User: The target is a ketosteroid isomerase homolog from Pseudomonadota.

Target sequence: MRSEQISRVEALCRNYLSALEGGDLEALLANFTDDAVAISPISGRQPARDFYTYVMRITSARKTVLRDIFIGVSDPTRAAVHFSYTRTVGSGEPATIEGVDVFELTEDCRRIASVTIIYDTAPVRADFAGPTSDRTG

Starting binder sequence: MREEAKRSLRDVRQLLGFIAEVLANPPSPEAERGLLSYMDYFEWLEEEISKAVEAMERGEPLPPGRLSLEEILRKAREAKKKVTRILAFI

Predicted starting complex, target first:
Amino acid sequence: MRSEQISRVEALCRNYLSALEGGDLEALLANFTDDAVAISPISGRQPARDFYTYVMRITSARKTVLRDIFIGVSDPTRAAVHFSYTRTVGSGEPATIEGVDVFELTEDCRRIASVTIIYDTAPVRADFAGPTSDRTG
Amino acid sequence: MREEAKRSLRDVRQLLGFIAEVLANPPSPEAERGLLSYMDYFEWLEEEISKAVEAMERGEPLPPGRLSLEEILRKAREAKKKVTRILAFI
């Protein structure tokens, strides 16, 4: 793995997180191929544009805290970012996940062809059971 | 109480809009079932809070009911916390 390629992957990962935090959809998608996909544990596989359009529309604030960047030992087109991601929806309270986004990059490592989003879904899935209070008291 | 109720009403209406948007193209059957349950619950909250706000703006007594306005607003805050967490990470 060449030092030049490692630097490129690091810059790509940092640019991805910065654009995600800033809510700049076009800056975010500039890091992706035109037909890139996002794979979410809740919403499944969809075009990256559709996934991140939703993210930018629904959130009123976003914050990322980078933990580290990982690059494939034998395959530099594989990379991952470990980060804390805090999102606010409307006037709601900030909600935070600790997650890992795993990337498949283009051969030249200049763009993301797919992202697999990994986090502990148990807290979110627990909420799918619906409201816990009844209407009588 | 009046200002809290108005804020809660705006929040509930905004969340109903977000839920409806997601349900137009549901991410999974599990999420769909949960969000439908929340939509029904928020419609009830919207109705209760709206009646209270209207009465207060007219200087009238709050409508009678089994739950106080304070209890209704507490339920709205609890449900908002859960739904916004769901919406944030779908």

No experiment stands behind the structures or binding outcomes here; all are predictions.

True or false: L35Y/V83A would boost the binder's affinity for the target.

Expert: True, predicted affinity goes up, and this mutant becomes the incumbent. On the binder's second helix, L35 has no lasting contact, whereas Y35 reaches the target's F128. Position 83, on the third helix, stays out of the interface. The new aromatic pairing is the likelier cause, though neither mutation is tried alone.

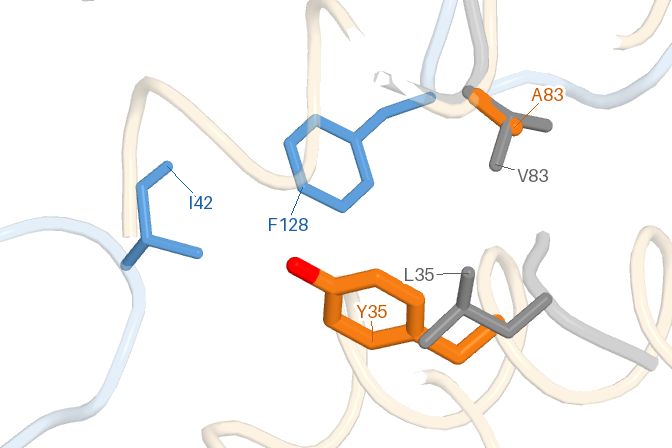
L35Y/V83A near target I42 and F128, with old side chains gray, new ones orange and target residues blue. Dashes in these pictures mark polar contacts in a single prediction; only those that persist from model to model count as bonds in the text.

User: Is G34P/L67M/A88V worth synthesizing if my goal is tighter binding?

Expert: No, it is predicted to bind far worse. P34 rests against target F128, M67 keeps the leucine's contact with target T136, and V88 adds contacts with target R87, V89 and A95. These don't explain the drop. Proline may distort the second helix, or valine may crowd the target's strands, but the effects can't be separated.

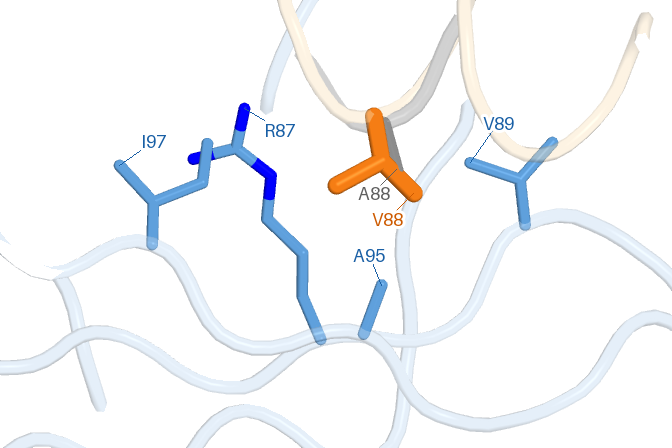
A88V beside target R87, V89, A95 and I97.

User: Compared with the incumbent, does F89W/I90W have improved binding?

Expert: No, predicted binding declines. At the binder's C-terminus, W89 keeps the phenylalanine's contacts with target I97, Y119 and V124 and adds T121 and P123. W90 trades target Y54 for F51, V55, Y85 and R87. Despite the wider reach, two adjacent tryptophans may be too bulky to sit comfortably.

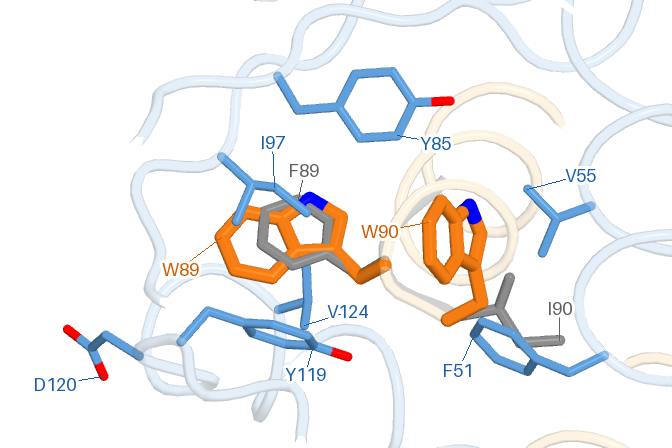
F89W/I90W among target F51, V55, Y85, I97, Y119, D120 and V124.

User: Is R66Q/K75R a weaker or stronger partner for the target?

Expert: Neither, by the predictions, so the incumbent stays. The binder's loop residue R66 only grazes target T136, and K75 hydrogen-bonds to the backbone of target D134. Both contacts disappear, as do those of binder D40 and W44 with target R135. The target's C-terminal tail seems to contribute little.

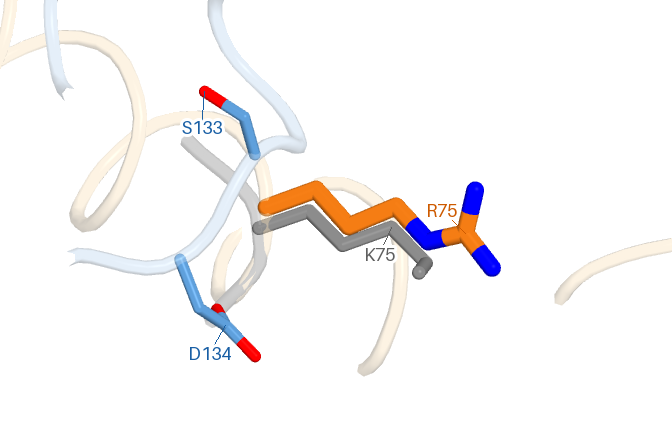
K75R near target S133 and D134.

User: Is binding enhanced by L67Y?

Expert: No, modelled binding is essentially unaltered, and the mutation is dropped. Tyrosine gives up the leucine's contact with target T136, and binder K75 loses its bond to target D134. Again, the tail appears dispensable.

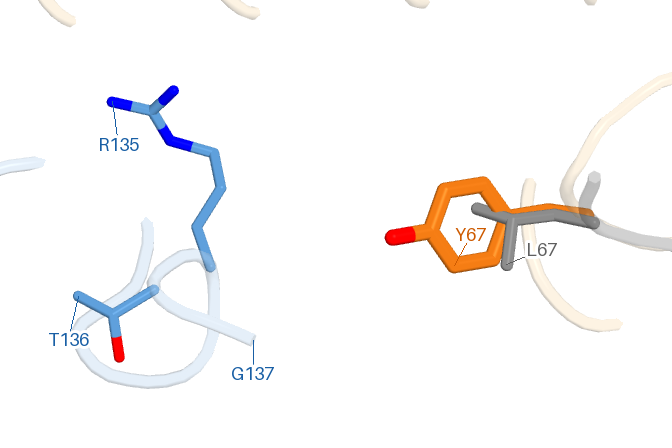
L67Y near target R135, T136 and G137.

User: Does K81R/R85K/I86E improve binding?

Expert: No, it makes predicted binding much worse. All three sit on the binder's third helix, though K81 only brushes target E93. R85 forms a salt bridge with target D127 and a hydrogen bond to the P123 backbone; lysine keeps neither. I86 lies against target V124, D127 and F128, while glutamate retains only V124. An acid beside D127 and a hydrophobic patch is plausibly costly, but no single mutation can be blamed.

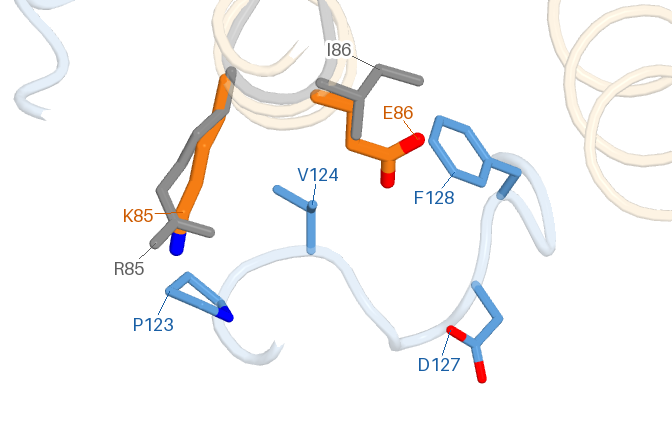
I86E and R85K facing target P123, V124, D127 and F128.

User: True or false: T84I would boost affinity.

Expert: False; computed affinity goes down. The binder's T84 nestles against target V89 and G92, whereas isoleucine touches only G92. Binder F18 also loses its backbone hydrogen bond to target Y54. The larger side chain may fit this strand-and-loop edge poorly and nudge the binder aside.

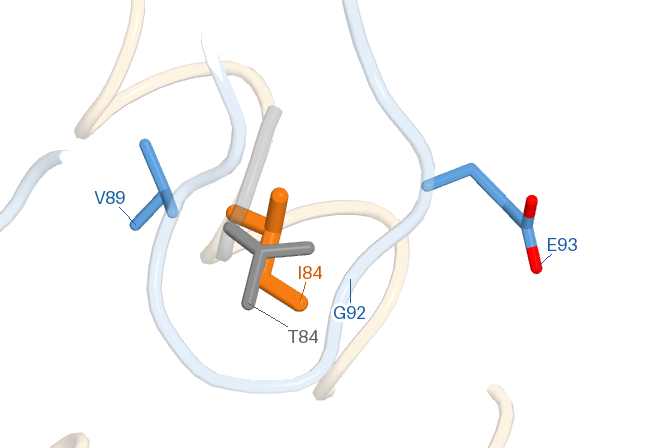
T84I beside target V89, G92 and E93.

User: Is Y38I worth synthesizing for tighter binding?

Expert: No, it is expected to bind worse. From the binder's second helix, Y38 hydrogen-bonds to the backbone of target D127 and lies across G130 and P131. Isoleucine exchanges all that for a contact with target F128. The site seems to suit a long, flat ring with a hydroxyl.

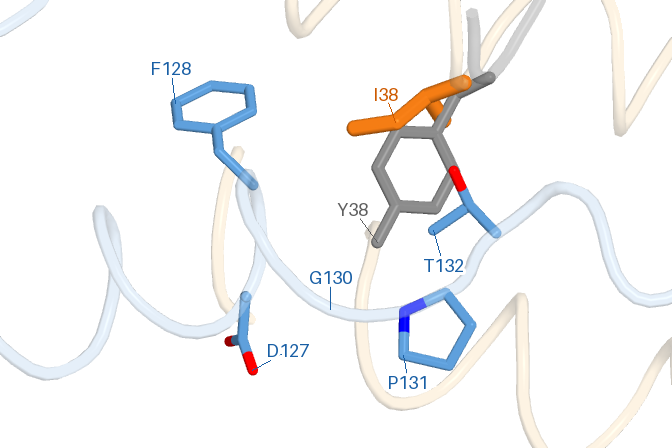
Y38I with target D127, F128, G130, P131 and T132.

User: Against the incumbent, does A31Y show improved binding?

Expert: Yes, predicted binding improves, making this the new incumbent. Early in the binder's second helix, A31 hardly reaches target I42 and F128, while tyrosine settles against both. It probably fills a hydrophobic gap that alanine leaves open.

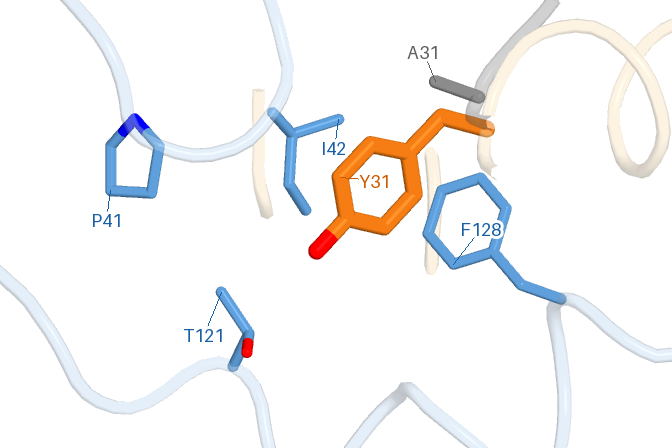
A31Y among target P41, I42, T121 and F128.

User: Is F18Y a weaker or stronger partner?

Expert: Apparently neither in the predictions, so F18 stays. On the binder's first helix, either ring rests on target I58 and V89, and the backbone bond to target Y54 persists. The added hydroxyl finds no steady partner.

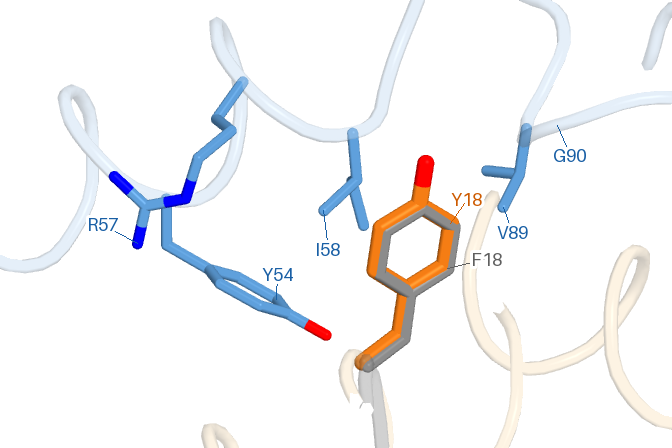
F18Y with target Y54, R57, I58, V89 and G90.

User: Is binding enhanced by F89L?

Expert: No, it is predicted to diminish. Leucine still touches target I97, Y119 and V124, but loses P123 and the backbone hydrogen bond to Y119. A smaller, nonaromatic side chain probably fills this pocket less well.

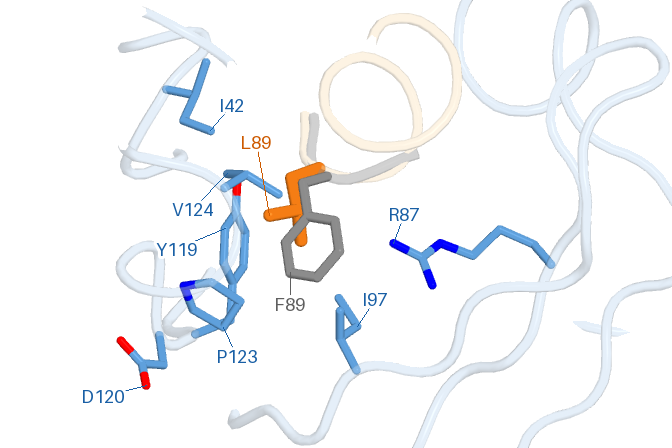
F89L amid target I42, R87, I97, Y119, D120, P123 and V124.

User: Does F89Y improve binding?

Expert: No, it is roughly neutral in the predictions and isn't kept. Tyrosine preserves the phenylalanine's contacts, including the backbone bond to target Y119. The six-membered ring seems to be what matters, with the hydroxyl merely tolerated.

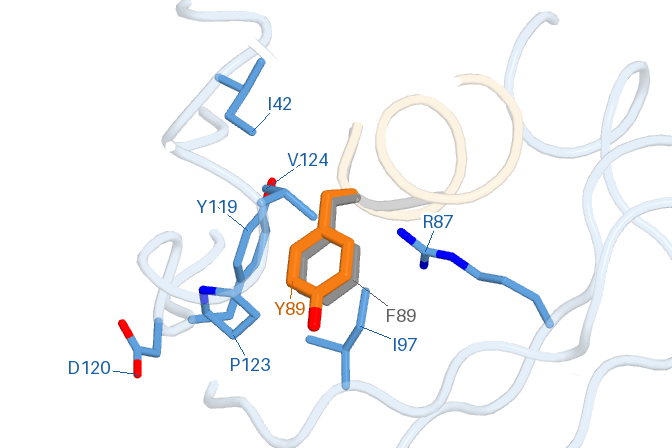
F89Y amid target I42, R87, I97, Y119, D120, P123 and V124.

User: True or false: F18W/V22L/S28L would boost affinity.

Expert: True, modelled affinity rises, and this mutant takes over as the incumbent. W18 keeps the phenylalanine's contacts and extends to target G90, while L22 meets target Y54 as valine does. In the following binder loop, S28 only skims target I42, but L28 forms a backbone-to-backbone hydrogen bond with it and leans on G44. Binder N25 and P27 also gain contacts with target Q46 and I42, respectively. A better-seated loop may explain the gain, though no mutation is isolated.

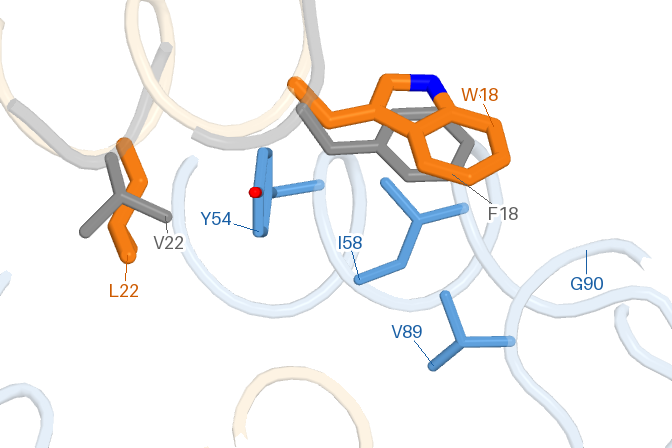
F18W and V22L beside target Y54, I58, V89 and G90.

User: Is P27D worth synthesizing for tighter binding?

Expert: No, the prediction is weaker binding. The binder's P27 sits against target I42 and S43, whereas aspartate moves to R45. Binder L28 loses its backbone bond to target I42, and N25 lets go of target Q46. Proline's rigidity may be what holds this loop in position.

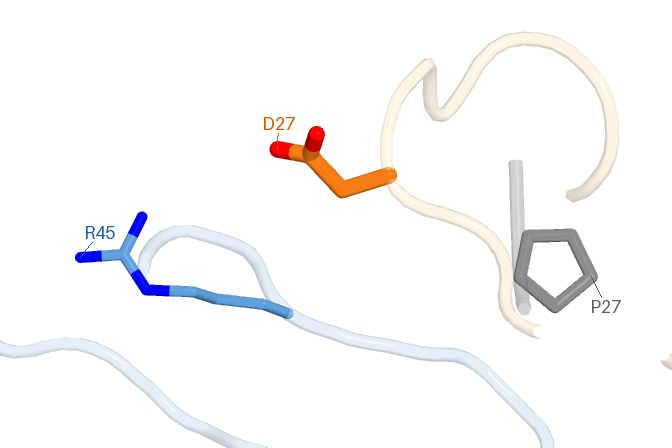
P27D near target R45, with the old binder laid onto the new pose.

User: Compared with the incumbent, does L28T/Y31L/E78N have improved binding?

Expert: No, computed binding declines. T28 loses the leucine's contacts with target I42 and G44. L31 still touches target I42 and F128 but lacks the hydrogen bond that Y31 makes to T121 in the incumbent. Binder position 78 has no lasting contact either way, so the first two mutations are the likelier causes, in unknown proportion.

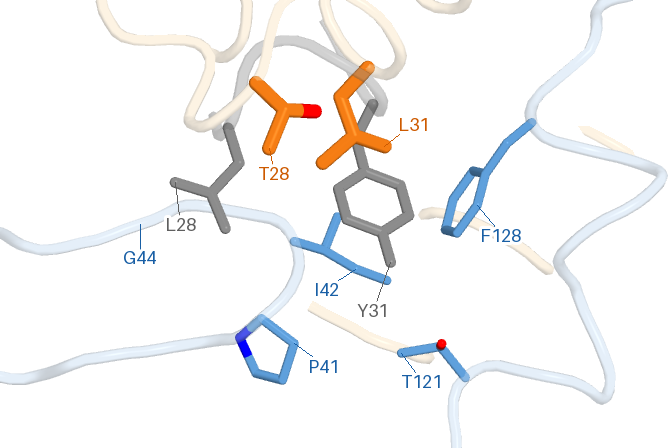
Y31L and L28T near target P41, I42, G44, T121 and F128.

User: Is P27A a weaker or stronger partner?

Expert: Weaker, the predictions suggest. Alanine only grazes target S43, G44 and R45, giving up proline's fit against I42. Since an uncharged replacement also falls short, the loss of the proline ring probably matters more than aspartate's charge.

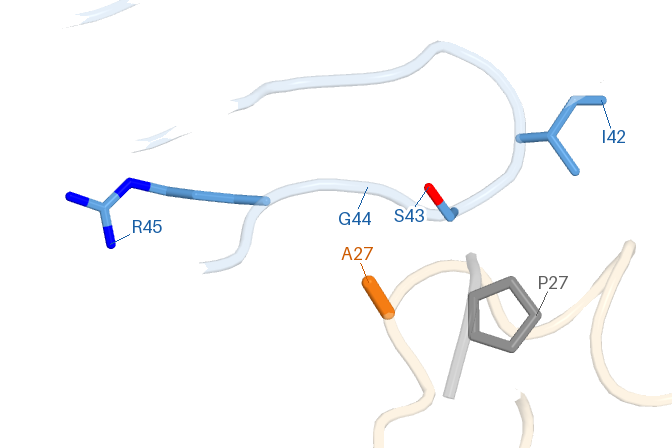
P27A beside target I42, S43, G44 and R45.

User: Is binding enhanced by L22F?

Expert: No, modelled binding is diminished. Phenylalanine keeps the contact with target Y54 and adds S43, but binder P27 loses target I42. The larger ring may push the neighboring loop out of place.

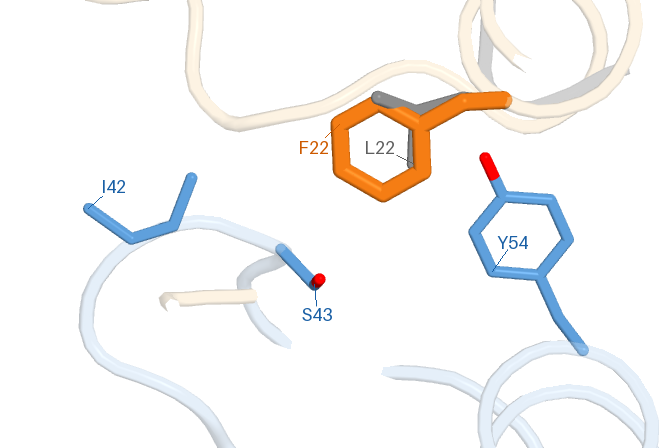
L22F with target I42, S43 and Y54.

User: Does L22I improve binding?

Expert: No, it is predicted to make binding worse. Isoleucine also touches target Y54, so the direct contact doesn't explain the difference. Binder P27 again loses target I42, and N25 lies less closely against target Q46. Leucine's shape may support the loop better than either replacement.

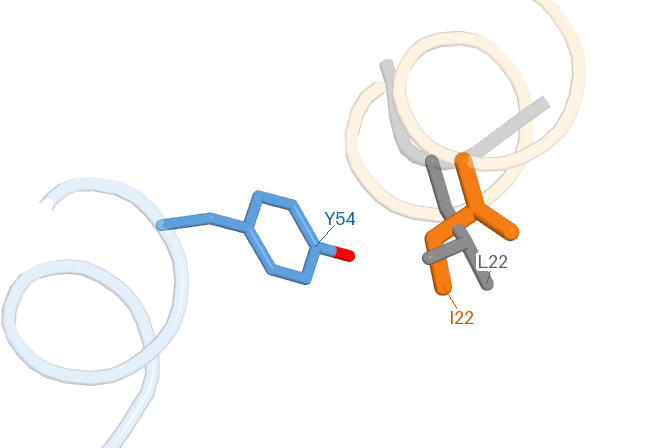
L22I beside target Y54.

User: True or false: P27F/L67E would boost affinity.

Expert: False; predicted affinity falls. Like aspartate, F27 shifts to target R45, and the binder loop loses its bonds to target I42 and Q46. E67 drops the contact with target T136, but L67Y does so at no apparent cost, which makes the proline's removal the likelier cause.

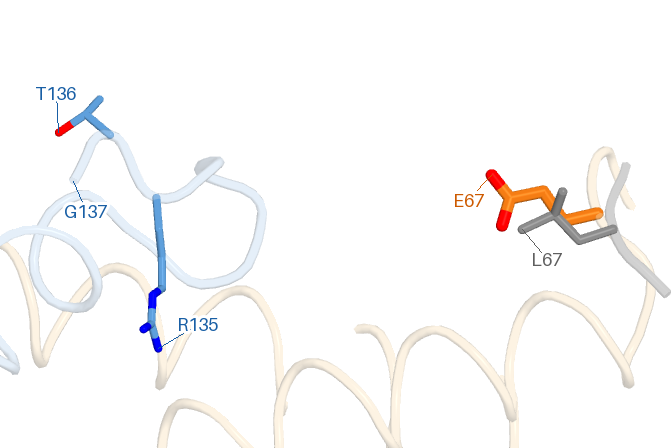
L67E near target R135, T136 and G137.

User: Which design comes out best, and what does this target want from a binder?

Expert: The best combines L35Y/V83A, A31Y and F18W/V22L/S28L. It is predicted to bind far better than the start, with a confidently modelled interface.

Final sequence: MREEAKRSLRDVRQLLGWIAELLANPPLPEYERGYLSYMDYFEWLEEEISKAVEAMERGEPLPPGRLSLEEILRKAREAKKKATRILAFI

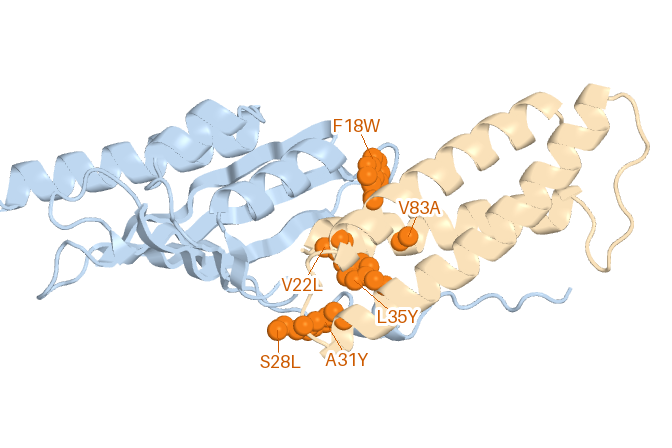
The whole final complex, with the target pale blue, the binder pale orange and side chains that differ from the start as orange spheres.

The predictions favor aromatic residues along the binder's second helix: Y31 against target I42 and F128, Y35 beside F128, and Y38 bonding to the backbone around D127. On the first helix, they favor an aromatic at 18 over target I58 and V89, and leucine at 22 against Y54. The following loop does best with P27 and L28 seated along target I42 to G44.

At the binder's C-terminal end, they favor the compact T84 against target V89, R85 paired with D127, hydrophobic I86 by F128, and phenylalanine or tyrosine at 89 against I97, Y119 and V124.

They disfavor replacing P27, putting isoleucine at 22, 38 or 84, phenylalanine at 22 or leucine at 89. Proline at 34, acid at 86 and tryptophans at 89 and 90 are also suspect, though seen only in combinations. Contacts with the target's tail appear to matter little, and extra contacts help only when they don't cost a good fit elsewhere.